Target, a phage gp6-like head-tail connector protein from Eubacteriales: MLEEVKEVLKITWDDEDVMLQRMIDQAKAYLQDLAGIELDFETASLEKGLLLDRCRYVYNNATEYFEENFQREILRMQLKAAANEKKEAMEND

Starting binder, a nanobody (VHH): ELQLVESGGGLVQAGGSLTVSCAASGSTLSNYAVGWSRQAPGKERELVAEIFRSGYIDYADTVKGRFTISRDNAKNTLYLQMNSLKPEDTAMYYCAADRSSGSANLEYEYWGQGTQVTVSG

This is the structural model for those sequences.
């Protein structure tokens, strides 16, 4: 994830790596709070894309625009999370 | 002004493949969230796949791994490649687009007339 974020931000230096990793961790927490579940950011195109763009918005001091600009994507993520919870409940124990 | 015209539907055997196309005119598809929805007789319309304005893609669980959505910006055309088709994939397939990024729902503003896909077997 760190290297992918650096590619998106066009960062070729390593002296921001600790700050960037903290930013990534906080962006993951933010998105998982919005979804209400743990997310897979490595294989899912939508969730990975939202993480990368959240990091880009945080890095560029543009976080106030993130939810407005990705409202449709965030809603899709939230509806998928709700459907998974319903599916798991029906499969039961 | 956006107009959407589907084509490529038809009759196909179970296990077969089919590609449906959606030609757009009047505006550029890359400015829209674009997708495929389908409706079988007596059933509610369901989202099959979407390409968001961001370029991110999402699929319905029922088609994941079997269907591939793609967009050709030079031809202003949306595609749905359908593989491993099943009788339950039989439906009218609609191309749809939405420009609104502020919508609180996942509705589409523009719709094509649809193309019928029938899977026998």
């Amino acid at each position: 994830m760190l290297e992918e974020v650096k590619e998106v931000l066009k960062i070729t230096w390593d002296d921001e790596d600790v700050m960037l990793q903290r930013m990534i961790d906080q962006a993951k927490a933010y998105l998982q709070d919005l979804a209400g579940i743990e997310l897979d950011f490595e294989t899912a195109s939508l969730e990975k894309g939202l993480l990368l763009d959240r990091c880009r918005y945080v890095y560029n001091n543009a976080t106030e625009y993130f939810e407005e600009n990705f409202q449709r994507e965030i809603l899709r993520m939230q509806l998928k999370a709700a459907a998974n919870e319903k599916k798991e409940a029906m499969e039961n124990d | 002004e956006l107009q959407l015209v589907e084509s490529g539907g038809g009759l196909v055997q179970a296990g077969g493949s089919l590609t449906v196309s959606c030609a757009a005119s009047g505006s550029t598809l890359s400015n829209y969230a674009v997708g495929w929805s389908r409706q079988a007789p007596g059933k509610e319309r369901e989202l099959v796949a979407e390409i968001f304005r961001s370029g991110y893609i999402d699929y319905a669980d029922t088609v994941k791994g079997r269907f591939t959505i793609s967009r050709d910006n030079a031809k202003n055309t949306l595609y749905l490649q359908m593989n491993s088709l099943k009788p339950e994939d039989t439906a009218m397939y609609y191309c749809a687009a939405d420009r609104s990024s502020g919508s609180a729902n996942l509705e589409y503003e523009y719709w094509g007339q649809g193309t019928q896909v029938t899977v026998s077997g």

Numbering is sequential along each chain and follows no antibody scheme. Every structure and every verdict on binding comes from computation, not measurement.

The site is helical, with charged residues beside a nonpolar patch around target L46, G49 and F70. Binder E50, D58 and D98 form salt bridges to the target's basic cluster of R72, R76 and K80. In CDR2, F52 lies against target L46, R72, E73 and R76, with S54 and Y56 at the nonpolar patch. In CDR3, L106 covers target R72, L75, R76 and L79. The starting binder is the first baseline.

## Variant 1: Y56M, D98N

Predicted binding of the Y56M, D98N variant is stronger than the baseline's. In CDR2, Y56 hydrogen-bonds to target D53 and the G49 backbone. M56 gives up those bonds but extends its packing to target L50, F70 and E73. In CDR3, N98 still touches target R72, without the salt bridge. Better nonpolar coverage may outweigh the lost polar bonds, though neither substitution is isolated. Both enter the baseline.

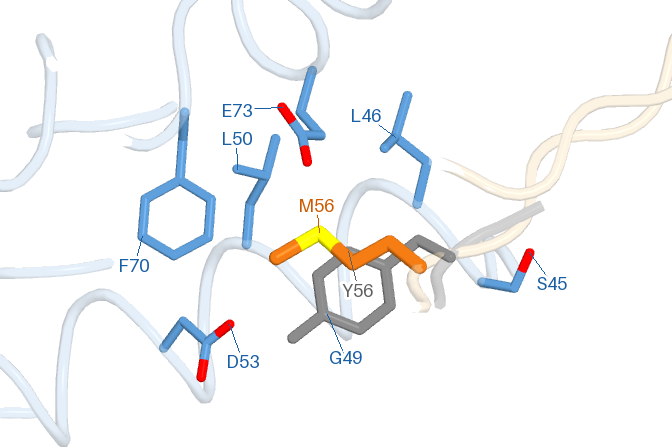
Y56M with target S45, L46, G49, L50, D53, F70 and E73, showing the old side chain in gray, the new in orange and target residues in blue. The close-ups each come from a single predicted structure, whose polar contacts are dashed; only those that persist from model to model count as bonds in the text.

## Variant 2: F52L, N98E

Relative to the baseline, F52L with N98E is predicted to strongly disfavor complex formation. No reliable pose emerges, so only the old contacts offer clues. Leucine may cover target R72 and R76 less well than the flat F52 ring, and glutamate may be too long for binder position 98. The baseline stands.

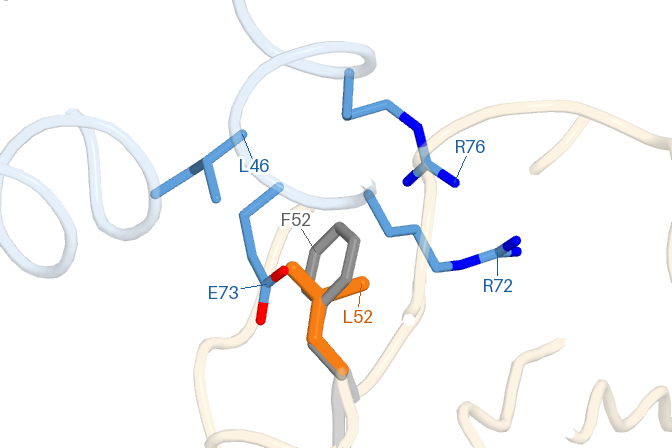
F52L overlaid on the baseline pose, with target L46, R72, E73 and R76.

## Variant 3: A33S, L106V

In the model, A33S with L106V appears to compromise binding severely. A33, in CDR1, rests against target R72, and serine adds polarity there. Valine shortens the binder's reach toward target L75 and L79. Either could matter, but the new contacts are unresolved. Neither is kept.

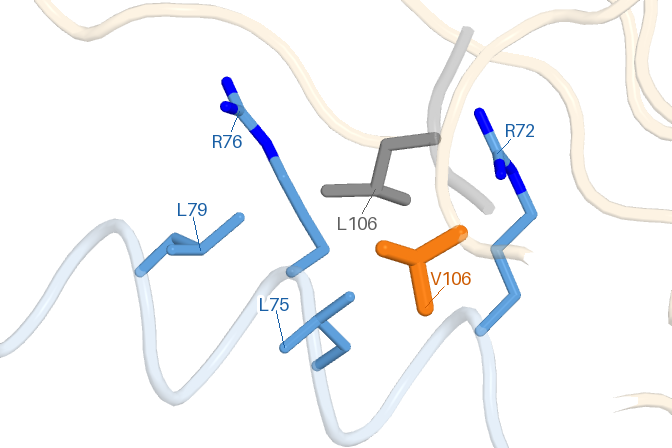
L106V with target R72, L75, R76 and L79.

## Variant 4: S54H, L106W

The binder bearing S54H and L106W is expected to engage the target far less tightly than the baseline. S54 touches target F70 and hydrogen-bonds to E73, while binder L106 lies along the helix. Bulky rings may crowd both spots, although there is no dependable structure to check. Both are dropped.

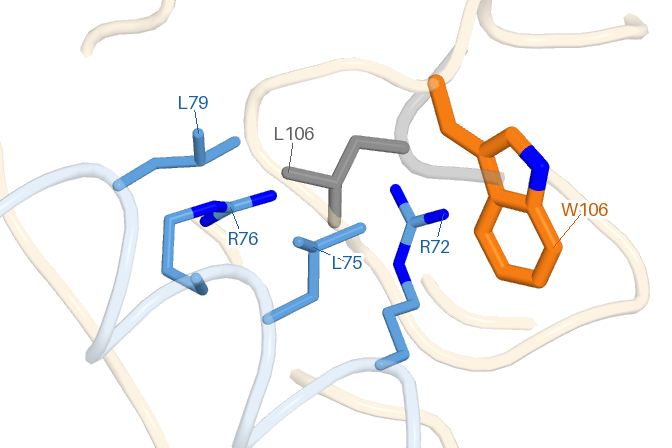
L106W overlaid on the baseline pose, with target R72, L75, R76 and L79.

## Variant 5: F52L, Y59R, G102A

For F52L, Y59R and G102A, the computed binding outlook is strongly negative. The binder cannot be placed with confidence. Y59 in CDR2 has no persistent target contact, and G102 in CDR3 starts out with a backbone hydrogen bond to target Q71. Loss of the F52 ring, shared with variant 2, is a plausible cause. The baseline stays.

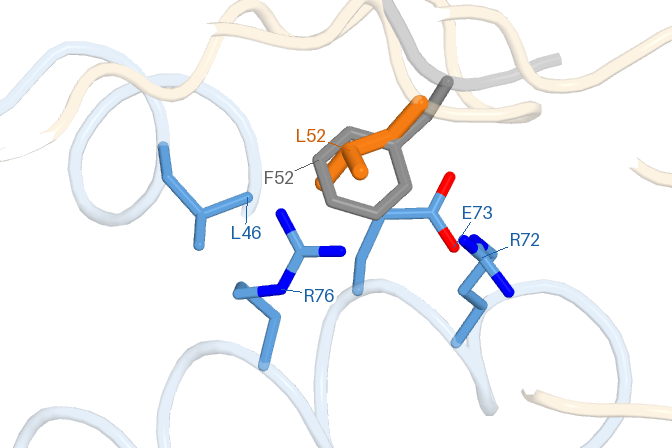
F52L superposed on the baseline, beside target L46, R72, E73 and R76.

## Variant 6: D58I, Y108V

The predicted verdict on D58I with Y108V is a greatly impaired binder. D58, in CDR2, forms salt bridges with target R76 and K80, which isoleucine cannot make. Y108, in CDR3, only grazes target R72 and R76. The lost charge seems the likelier cause, but the pose is uncertain. Neither is retained.

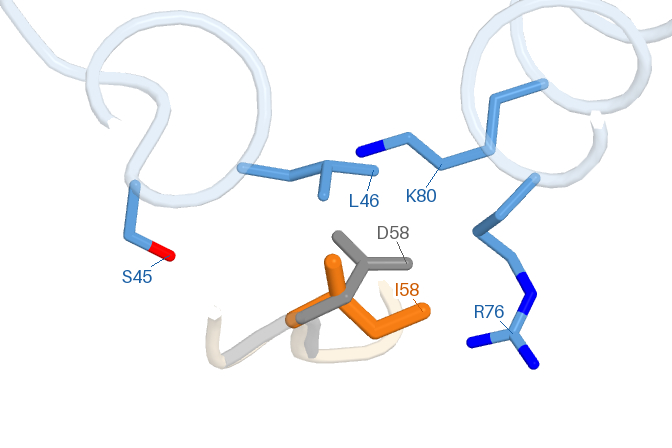
D58I overlaid on the baseline pose, with target S45, L46, R76 and K80.

## Variant 7: M56I

With M56I alone, modelled binding is stronger than the baseline's. I56 keeps the packing against target L46, G49, L50 and F70, while methionine's contacts with the acidic D53 and E73 drop away in this model. A compact, branched hydrocarbon probably suits the nonpolar patch and has less flexibility to lose on binding. I56 is carried forward.

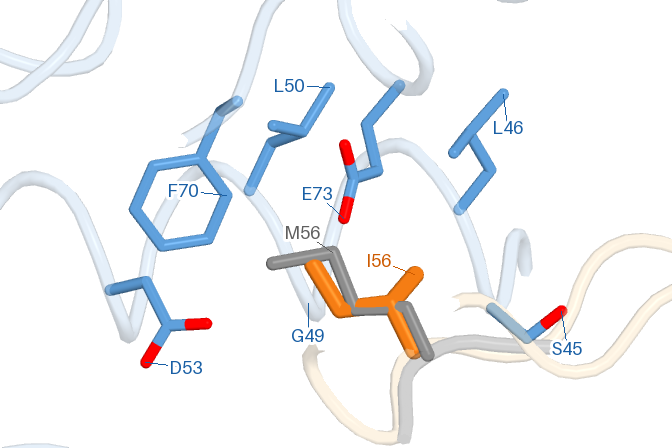
M56I with target S45, L46, G49, L50, D53, F70 and E73.

## Variant 8: S100L

Compared with the baseline, S100L seems to strongly disfavor the modelled complex. S100, in CDR3, only brushes target R72, and the variant has no trustworthy pose, so the contacts do not explain the drop. Serine stays.

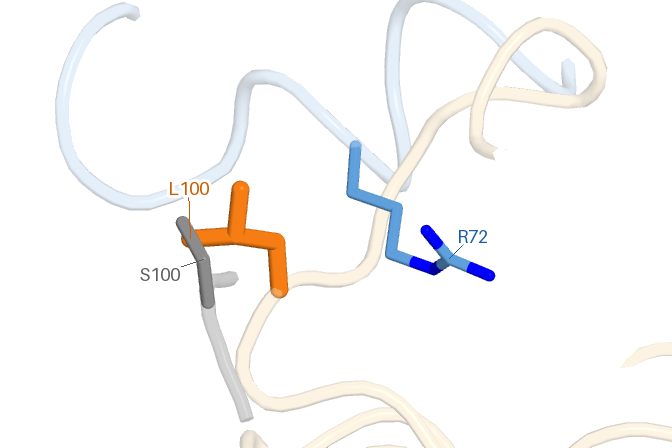
S100L overlaid on the baseline pose, with target R72.

## Variant 9: D58Y

D58Y appears to compromise predicted binding severely. Tyrosine replaces the carboxylate that pairs with target R76 and K80 with a large neutral ring, and no clear docking results. This isolates binder position 58 and, like variant 6, suggests that its charge matters, though added bulk may contribute. D58 stays.

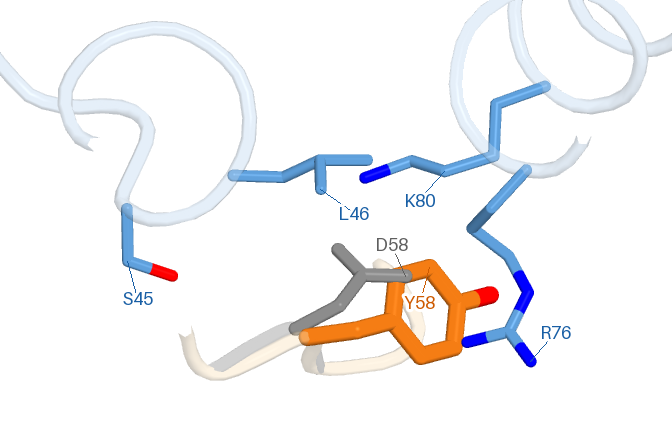
D58Y overlaid on the baseline pose, with target S45, L46, R76 and K80.

## Variant 10: F52W, I56V

The binder carrying F52W and I56V is predicted to hold the target much less tightly than the baseline. Its placement is unresolved. Tryptophan may be too large between target L46 and the arginines, and valine may underfill the patch at target L50 and F70. Both are discarded.

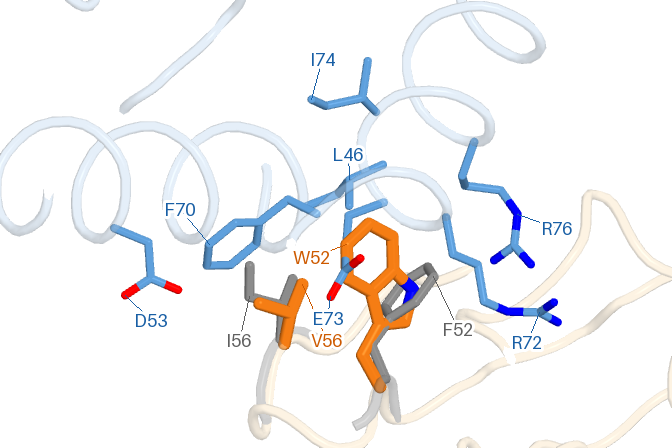
F52W and I56V overlaid on the baseline pose, with target L46, D53, F70, R72, E73, I74 and R76.

## Variant 11: I57T, N98D, S100Q

The computed binding outlook for I57T, N98D and S100Q is positive. In CDR2, T57 keeps the backbone hydrogen bonds to target S45 and L46, and its hydroxyl adds a bond to S45. In CDR3, D98 restores the salt bridge to target R72, and Q100 packs against that arginine where serine only skimmed it. Any of these could contribute, and all three join the baseline.

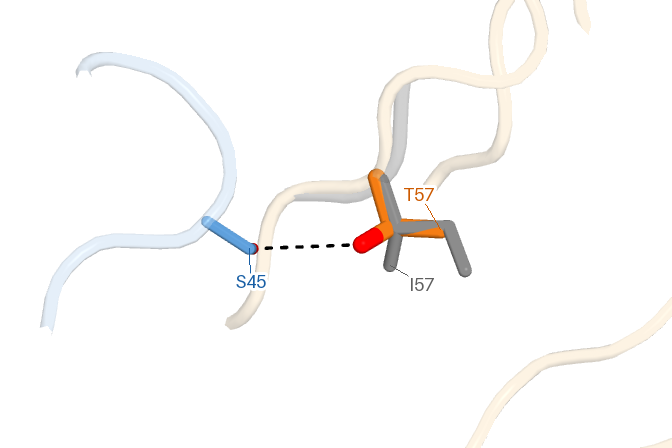
I57T with target S45.

## Variant 12: I56Y, G102S, N105G

For I56Y, G102S and N105G, the modelled verdict is a much poorer binder. Y56 regains its hydrogen bonds to target G49 and D53 but lacks the packing that I56 now makes on L50 and E73. Neighboring binder T57 loses its side-chain bond to target S45 and its backbone bond to L46.

In CDR3, S102 loses glycine's faint touch on target Q71, while G105 trades marginal contacts for a backbone hydrogen bond to target R72. Tyrosine may shift CDR2 out of position, though the CDR3 changes could share the blame. None is kept.

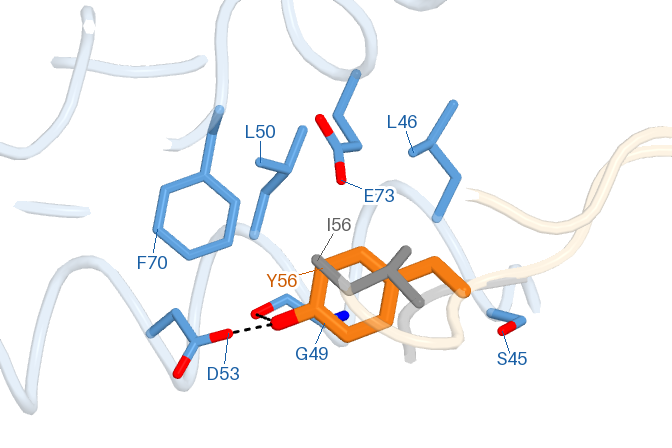
I56Y with target S45, L46, G49, L50, D53, F70 and E73.

## Variant 13: G102L

Predicted binding of the G102L variant is about on par with the baseline's. G102 hardly reaches target Q71, and L102 makes no lasting contact, which suggests a position at the rim of the interface. The baseline keeps glycine.

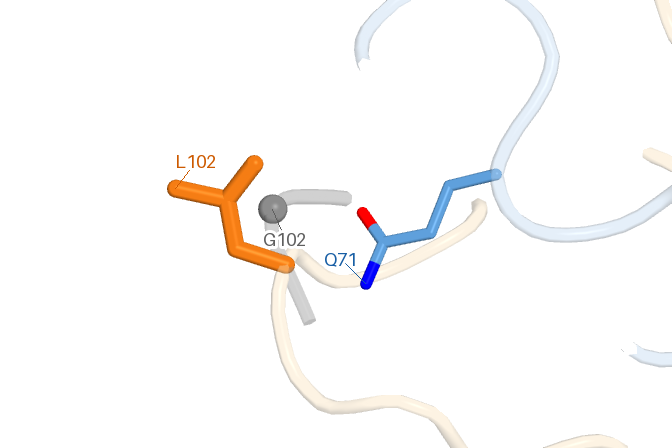
G102L with target Q71.

## Variant 14: S54F, S103G, L106Y

Against the baseline, S54F, S103G and L106Y are predicted to disfavor complex formation heavily. F54 cannot make serine's hydrogen bond to target E73, and Y106 puts a polar-tipped ring where leucine meets target L75 and L79. S103, in CDR3, has only a glancing contact with target Q71 to lose. Without a reliable pose, the cause stays open. All are dropped.

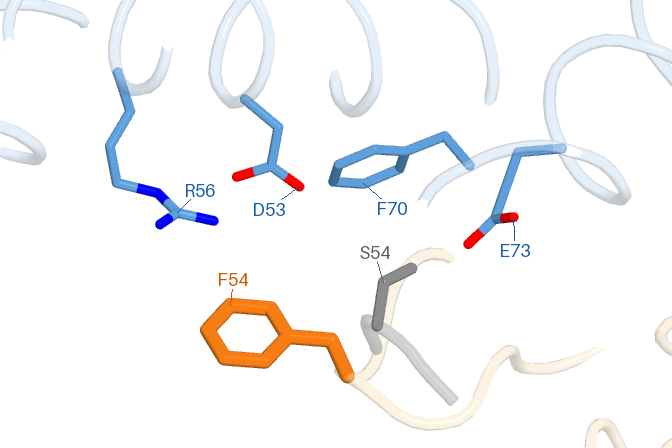
S54F overlaid on the baseline pose, with target D53, R56, F70 and E73.

## Variant 15: A33G, S54K, L106V

Together, A33G, S54K and L106V appear to weaken computed binding sharply. G33 and V106 trim side chains that rest on target R72. K54 could in principle pair with target E73, but may be too long for serine's place. No credible complex is available to test these readings, and the baseline holds.

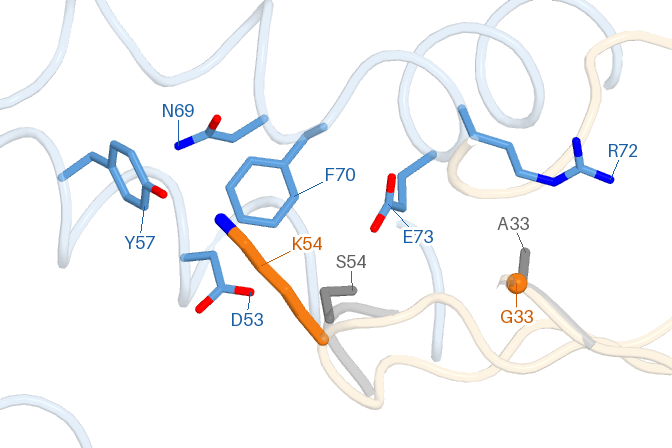
S54K and A33G overlaid on the baseline pose, with target D53, Y57, N69, F70, R72 and E73.

## Variant 16: A33I, F52L

With A33I and F52L, the binder is expected to engage far less tightly than the baseline. A33 and F52 both touch target R72, so enlarging one and removing the other's ring may spoil the fit around it. The new geometry is undetermined, and neither substitution is adopted.

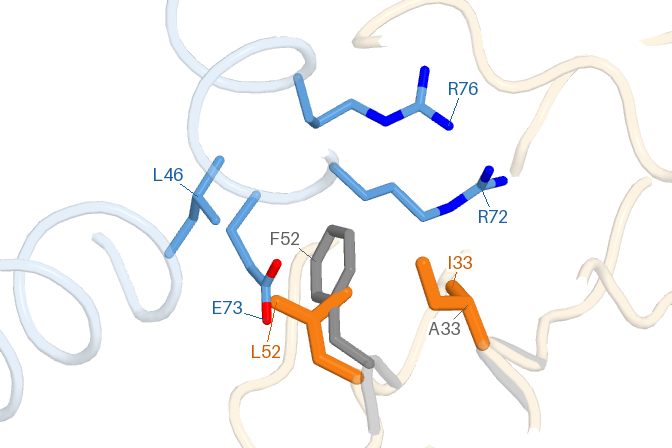
F52L and A33I overlaid on the baseline pose, with target L46, R72, E73 and R76.

## Variant 17: A33D, I56R

The predicted binding outlook for A33D with I56R is strongly negative. Aspartate complements target R72 in charge but may not fit alanine's space, and binder R56 brings a charge to the nonpolar patch. Both are inferences, as the model settles on no pose. The baseline is unchanged.

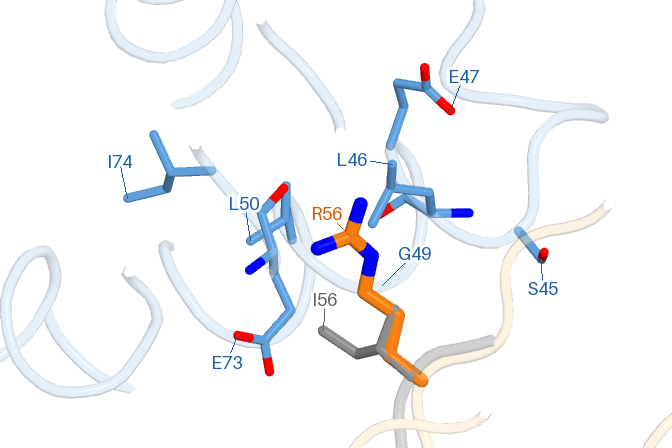
I56R overlaid on the baseline pose, with target S45, L46, E47, G49, L50, E73 and I74.

## Final design

The best design is variant 11: ELQLVESGGGLVQAGGSLTVSCAASGSTLSNYAVGWSRQAPGKERELVAEIFRSGITDYADTVKGRFTISRDNAKNTLYLQMNSLKPEDTAMYYCAADRQSGSANLEYEYWGQGTQVTVSG

It differs from the start by Y56I, I57T and S100Q. Its predicted binding is far better than the starting binder's, with moderate confidence in the modelled interface.

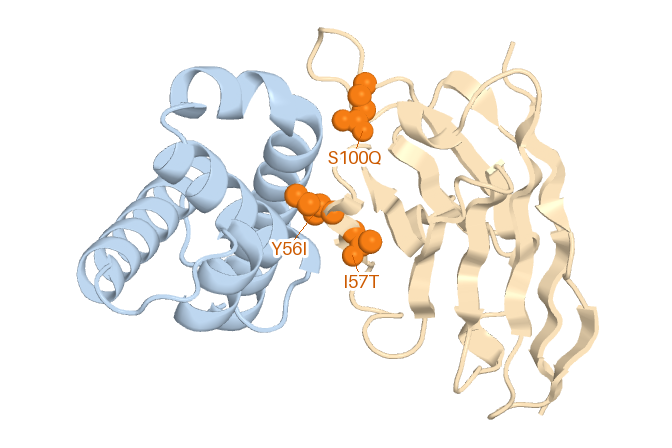
The final complex, with the target pale blue, the binder pale orange and side chains that differ from the start as orange spheres.

## What this target wants

The predictions favor a binder that covers the nonpolar patch with CDR2 and meets the basic cluster with acids. Single substitutions give the clearest evidence: isoleucine at binder position 56, against target L46, G49, L50 and F70, and aspartate at binder position 58, near target K80. Binder T57, bonding to target S45, is favored as part of a set with D98 and Q100, which contact target R72. Binder E50 pairs with target R72 and R76 but is never varied.

The predictions also favor keeping the binder's small A33 and S54, aromatic F52 and aliphatic L106, although these are only changed in combinations. They argue against leucine at 100 and uncharged replacements at 58 and, less directly, against tyrosine or arginine at 56 and bulky side chains at 54 or 106. Binder position 102 tolerates leucine without predicted gain.